Target, a TetR-like C-terminal domain-containing protein from Paenibacillus: MAFYRNFDSLEQVLEEYFEPIYADIFNKTTLQTNHEQKITDLTKFFHEHSGDFQMAIESEYIQVLYKIFKSHIARLYDKIVPFPDWTGAKRSYWIDFMSAGVFEVWVMWIKNGQKESLEEISALLRLFHK

Starting nanobody, numbered sequentially rather than by an antibody scheme: QVQLQESGGGLVQAGGSLRLSCAASGSLADVPALGWYRQAPGKQREFVAISFYRLIGYAGSVKGRFTISRDNAKNTVYLQMNSLEPEDTAVYYCNVQIKRVQYWGQGTQVTVSA

A model of the two together, with the target as the first chain:
Amino acid sequence: MAFYRNFDSLEQVLEEYFEPIYADIFNKTTLQTNHEQKITDLTKFFHEHSGDFQMAIESEYIQVLYKIFKSHIARLYDKIVPFPDWTGAKRSYWIDFMSAGVFEVWVMWIKNGQKESLEEISALLRLFHK
Amino acid sequence: QVQLQESGGGLVQAGGSLRLSCAASGSLADVPALGWYRQAPGKQREFVAISFYRLIGYAGSVKGRFTISRDNAKNTVYLQMNSLEPEDTAVYYCNVQIKRVQYWGQGTQVTVSA
Repeated sequence: MAFYRNFDSLEQVLEEYFEPIYADIFNKTTLQTNHEQKITDLTKFFHEHSGDFQMAIESEYIQVLYKIFKSHIARLYDKIVPFPDWTGAKRSYWIDFMSAGVFEVWVMWIKNGQKESLEEISALLRLFHK
Repeated sequence: QVQLQESGGGLVQAGGSLRLSCAASGSLADVPALGWYRQAPGKQREFVAISFYRLIGYAGSVKGRFTISRDNAKNTVYLQMNSLEPEDTAVYYCNVQIKRVQYWGQGTQVTVSA
């Protein structure tokens, strides 16, 4: 028998918990004019909330947290698309690539017990933004 | 794997209260997600309440009236139901979720008379 889920209440609980937390940090990050500091501020956020992300990782719900994260960070990347003539699909692919890439770096860092320092992760991410 | 047995259902007048219990065959201490669902005749099973680590969620129709809790020492999860309405009449099911797999009890009938 195929196992069928008619309702996923844990996804809804996680969305309700994380949405105001993400909104708060991204409202502050939107006001920051120093792009390198934005990376540092978000790295601090993942450090400070690492227990919350670990709950989602252990329960296999990390993609719910990415969905909410993407809705916020995509707006930041939309403002800095490096190719002014990129529209439509090219723009979307770049935004998706950057959004998923940075999230995965922070998630990997949490998964390995944050063995790299906050500055080491922030510097790596700055390098990936050239 | 995890066996669940609900109890505490019954007949109650509108406005009344009931407390449901769900006994687990194994330890609940390391089970991160516990919940309650209900199914009225002719309807699909619907979410009522969930406890996930320190997070608690409720369906909008029961928020403020129902409270989920757990007692890990007794391996029991509870649903306190206050201000019951006839629309709360249903079979109530205890649920344990491990990752994306759900385990269910047999259910307990709650009937709320007008």

The site was mostly helical, with a hydrophobic patch (target L10, V13, L14, Y17, F18 and M55) bordered by acidic D52, E58 and E60 and by polar N6, S9, S59 and Y61. The starting binder covered the patch with I50, F52, Y53 and L55 of CDR2. Its CDR3 met the target's E60–Y61 loop, while framework Y37 and F47 lay near target F7 and S9. All structures and binding outcomes here were computed, not measured.

Flagging F52L, Y53M and L55W, the first mutant: probably far looser than the starting design. No reliable pose emerged. Binder F52 had nestled among target L10, L14, M55 and S59, Y53 had hydrogen-bonded to target E58, and L55 had rested on target V13 and Y17. Reshaping all three may have spoiled the fit, though none could be blamed individually.

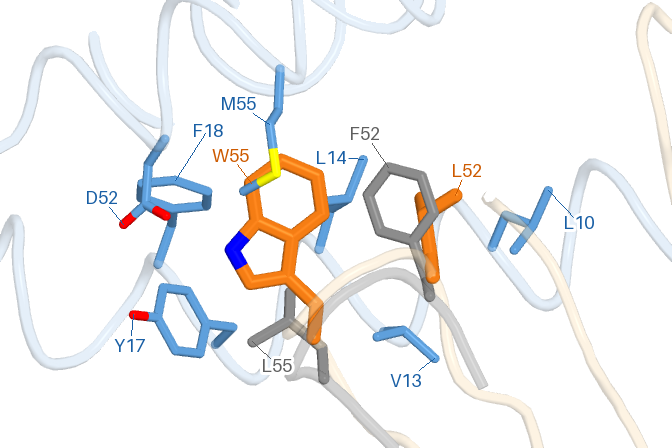
L55W and F52L near target L10, V13, L14, Y17 and M55, with old side chains gray, new ones orange and target residues blue. Throughout, dashed lines are the polar contacts of just the one model drawn; the discussion ignores those that don't recur across predictions.

Predicted binding after F52L and Q97E was much weaker, again without a dependable pose. Leucine removed the ring from the hydrophobic patch, and glutamate put a charge where binder Q97 had hydrogen-bonded to target Y61. The recurrence of F52L cast suspicion on it without isolating it.

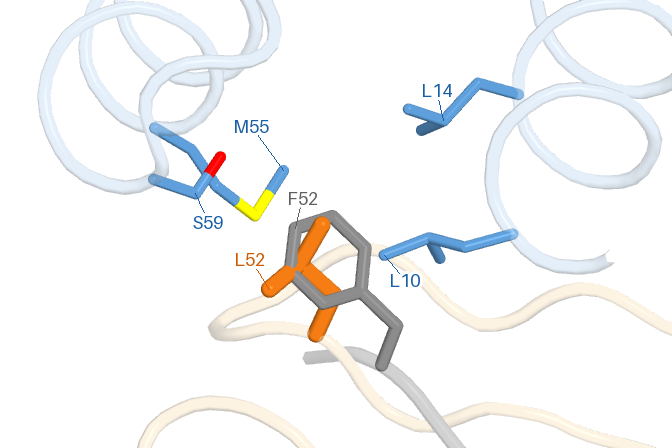
F52L among target L10, L14, M55 and S59.

The modelled outcome of R100Y and V101I was a strongly destabilized complex with no settled pose. Binder R100 had formed a salt bridge with target D8, hydrogen-bonded to the E60 backbone and leaned on Y61. V101 had made no lasting contact, so tyrosine fitting poorly beside that loop seemed the likelier cause.

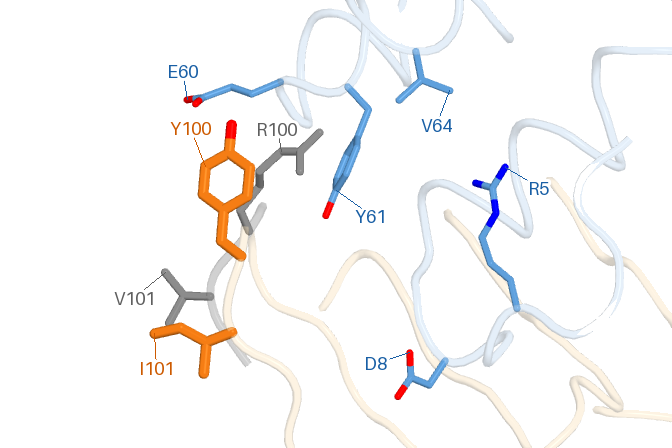
R100Y and V101I near target D8, E60 and Y61.

R54K and R100P were flagged as probably looser than the starting design. Binder R54 had paired with target D52 and hydrogen-bonded to Y17, but neither K54 nor P100 held a steady contact. The pose moved, also separating binder F47 from target F7 and binder Q97 from target Y61. Lysine kept the charge but lacked arginine's reach, and proline had no hydrogen-bond donor to offer.

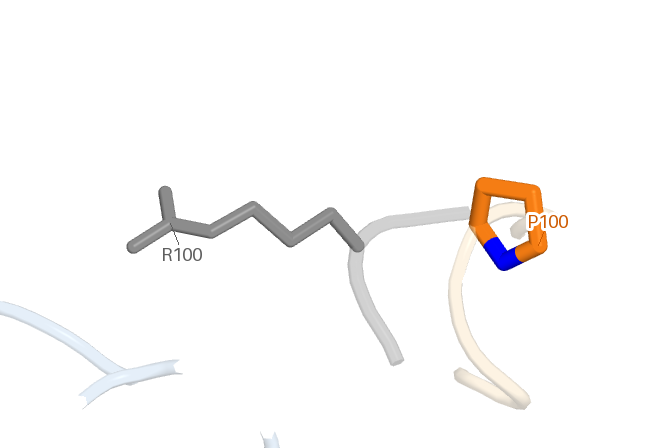
R100P, with the old binder laid onto the new pose and no target residue close enough to draw.

Binding after L55G and R100Y was computed to be far weaker, and the nanobody could not be placed reliably. Glycine removed the side chain that had covered target V13 and Y17, while tyrosine again replaced the arginine beside target E60 and Y61. Either could have been responsible.

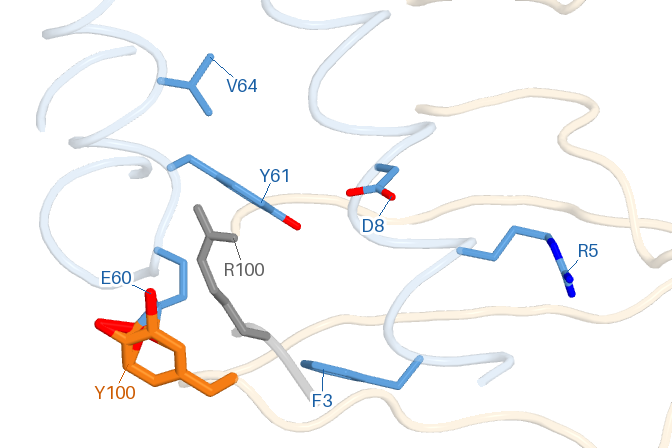
R100Y near target D8, E60 and Y61.

Q97K and K99L were predicted to destabilize the complex severely, leaving no credible pose. Leucine could not reproduce the salt bridge from binder K99 to target E60, and lysine may have been a poor substitute for Q97 as the partner of target Y61.

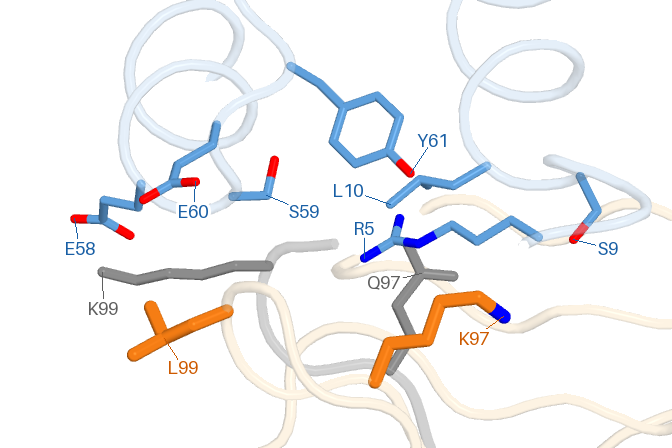
K99L and Q97K laid onto the earlier design's pose, near target S59, E60 and Y61.

Flagging Y53N, Q97E and R100G: probably much looser than the starting design. The mutations altered binder contacts with target M55 and E58 (position 53), Y61 (97), and D8, E60 and Y61 (100). Without a trustworthy pose the cause stayed open, although glycine at 100 left no side chain to hold the target loop.

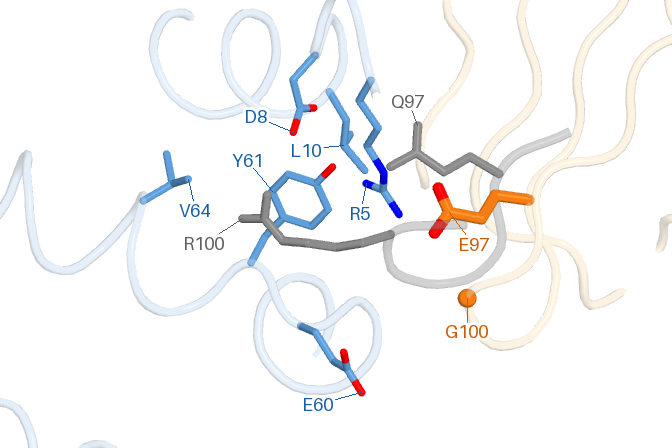
R100G and Q97E laid onto the earlier design's pose, near target D8, E60 and Y61.

Expected binding after I50L and F52K was far weaker, with no convincing pose. Leucine preserved the hydrophobic character facing target L10 and V13. Lysine, however, brought a charge to a position surrounded by target L10, L14 and M55, where burying it would probably be costly.

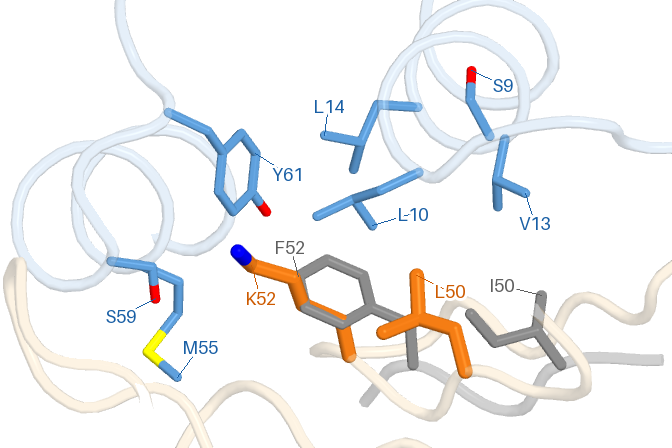
F52K and I50L near target L10, V13, L14 and M55.

I50L and R100H were predicted to stabilize the complex, and this mutant became the current lead. Binder L50 kept the contacts with target L10 and V13. H100 gave up the salt bridge to target D8 but retained the bond to the E60 backbone, and it now hydrogen-bonded to Y61 as well as resting against it. A compact polar ring plausibly suited that loop, although the two mutations were not separated. Elsewhere, binder F47 left target F7 and binder R54 lost its bond to target Y17.

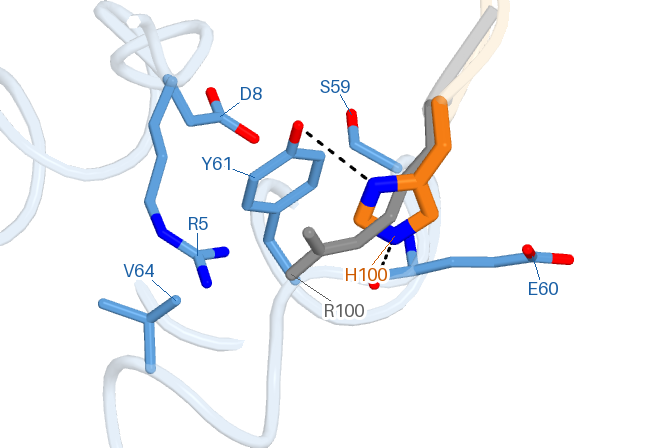
R100H near target D8, S59, E60 and Y61.

L50K and R54D were flagged as probably far looser than the current lead, and no firm pose was found. Both looked chemically unfavorable: lysine set a charge against target L10 and V13, and aspartate turned the salt bridge with target D52 into a likely repulsion.

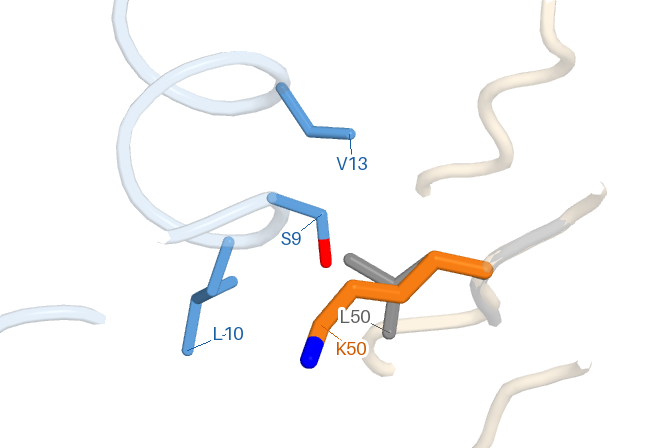
L50K laid onto the earlier design's pose, near target S9, L10 and V13.

Modelled binding after F52Y, L55I and Q97E was stronger, and all three were carried forward in the current lead. Binder Y52 stayed against target L10 and L14 while adding hydrogen bonds to S59 and the backbone of M55 and A56, suggesting that its hydroxyl had found polar partners at the patch's edge. Binder I55 kept target Y17 but lost M55, as did binder R54. E97 both hydrogen-bonded to target Y61 and lay against it, and binder P32 and F47 gained contacts with target S59 and V13, respectively. Q97E had appeared in two mutants with poor predictions, so its companions or background evidently mattered.

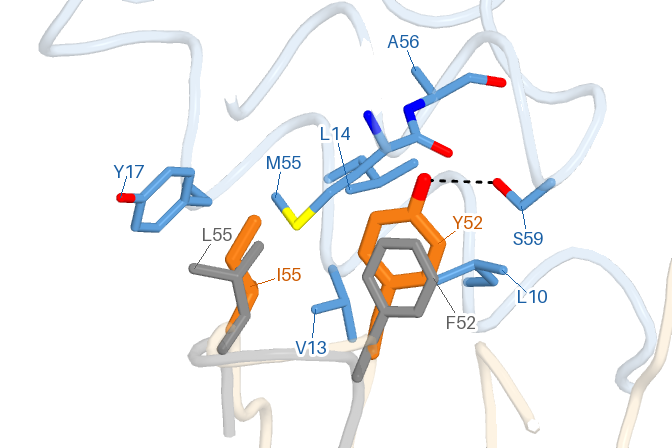
F52Y and L55I near target L10, L14, Y17, M55, A56 and S59.

The computed outcome of P32Y and Y53G was a more stable complex, which replaced the current lead. Binder P32 had touched only target S59, whereas Y32 lay across M55 and E58 and hydrogen-bonded to E58. G53 only grazed target M55, which Y53 had covered. The CDR1 tyrosine appeared to take over that surface, perhaps using the room glycine freed. Binder I55 also reached target F18, while Y52 lost its close packing with target S59.

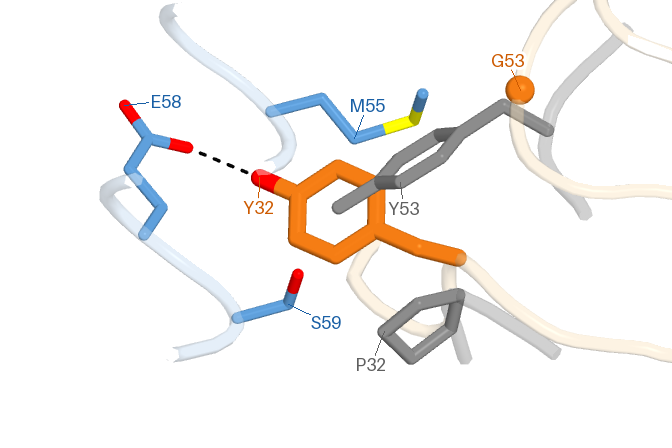
P32Y and Y53G near target M55, E58 and S59.

Flagging L34V and Q102N: probably indistinguishable from the current lead, which was retained. Binder position 34 had no persistent target contact either way. The shorter N102 lost Q102's contact with target N6, while binder K99 gained one with target S59, so the N6 contact seemed dispensable.

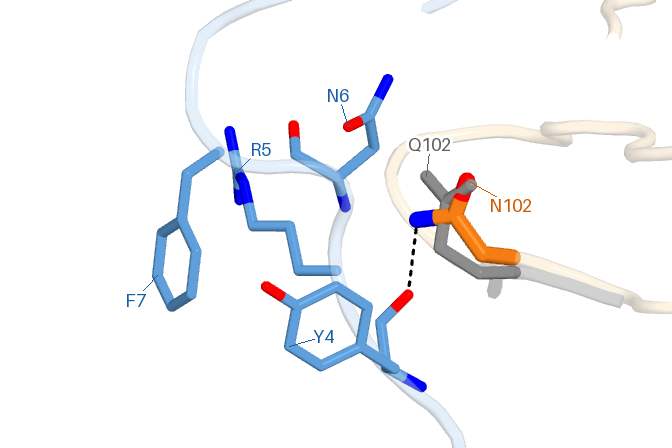
Q102N near target Y4, R5, N6 and F7.

Predicted binding after A29S and D30G was about the same, and neither mutation was kept. Neither original residue had engaged the target steadily, and G30 only brushed target E58. Binder Y32 lost target M55 and E58, but V31 took up contact with both and Y52 regained target S59. CDR1 apparently had more than one way to cover this edge.

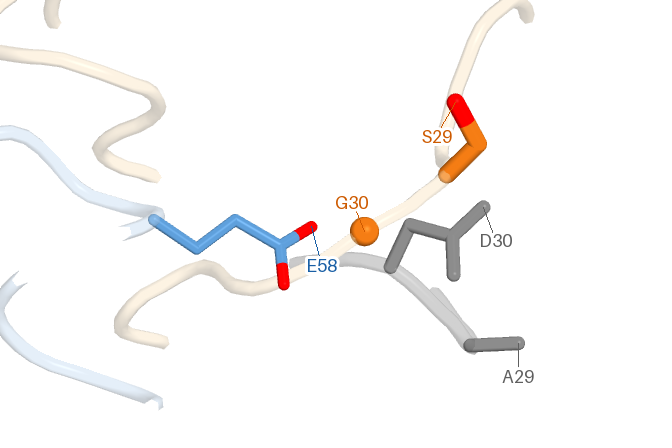
D30G and A29S beside target E58.

L50M and Y52W were computed to destabilize the complex greatly, so the current lead stood. Binder M50 kept target L10 but lost V13. W52 retained its predecessor's contacts, including the hydrogen bond to target S59, and added F18 and A56. The contacts did not explain so large a drop, although the bulkier ring may have strained the fit.

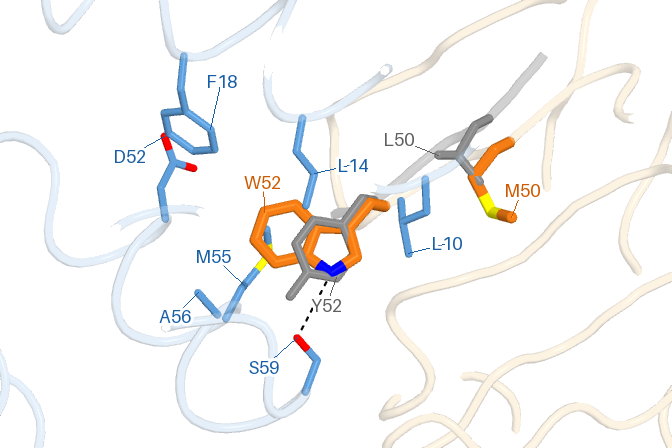
Y52W and L50M near target L10, L14, F18, M55, A56 and S59.

The best design carried P32Y, I50L, F52Y, Y53G, L55I, Q97E and R100H. It was predicted to bind far better than the start, with a confidently modelled interface: QVQLQESGGGLVQAGGSLRLSCAASGSLADVYALGWYRQAPGKQREFVALSYGRIIGYAGSVKGRFTISRDNAKNTVYLQMNSLEPEDTAVYYCNVEIKHVQYWGQGTQVTVSA

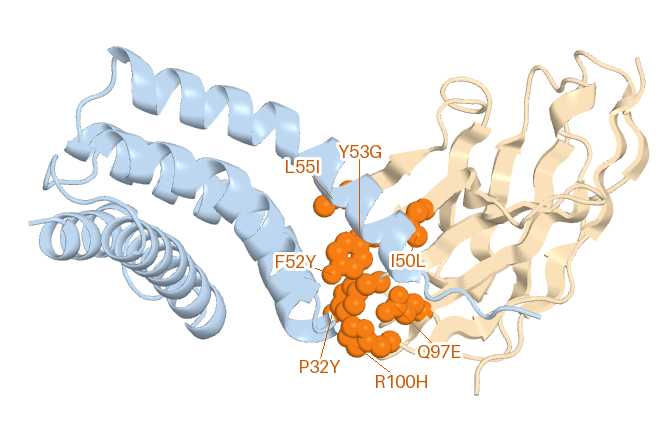
The final complex, with the target pale blue, the binder pale orange and side chains that differ from the start as orange spheres.

Because mutations always came in groups, preferences at single positions remained inferences. At the core, the predictions favored branched hydrophobic residues at binder 50 and 55, leucine against target L10 and V13 and isoleucine against Y17 and F18. Between them they favored tyrosine at 52, covering target L10, L14 and M55 while hydrogen-bonding to S59.

Around the rim, they favored binder R54 paired with target D52, Y32 with G53 beside target M55 and E58, and hydrogen-bonding side chains, E97 and H100, at the target's E60–Y61 loop. Binder Y37, F47 and N95 completed the interface at target N6, S9 and V13, but were never varied. The predictions disfavored mutants with lysine at 50 or 52, a smaller or bulkier replacement for the six-membered ring at 52, glycine or tryptophan at 55, loss of R54, the Q97K and K99L pair, or tyrosine, proline or glycine at 100.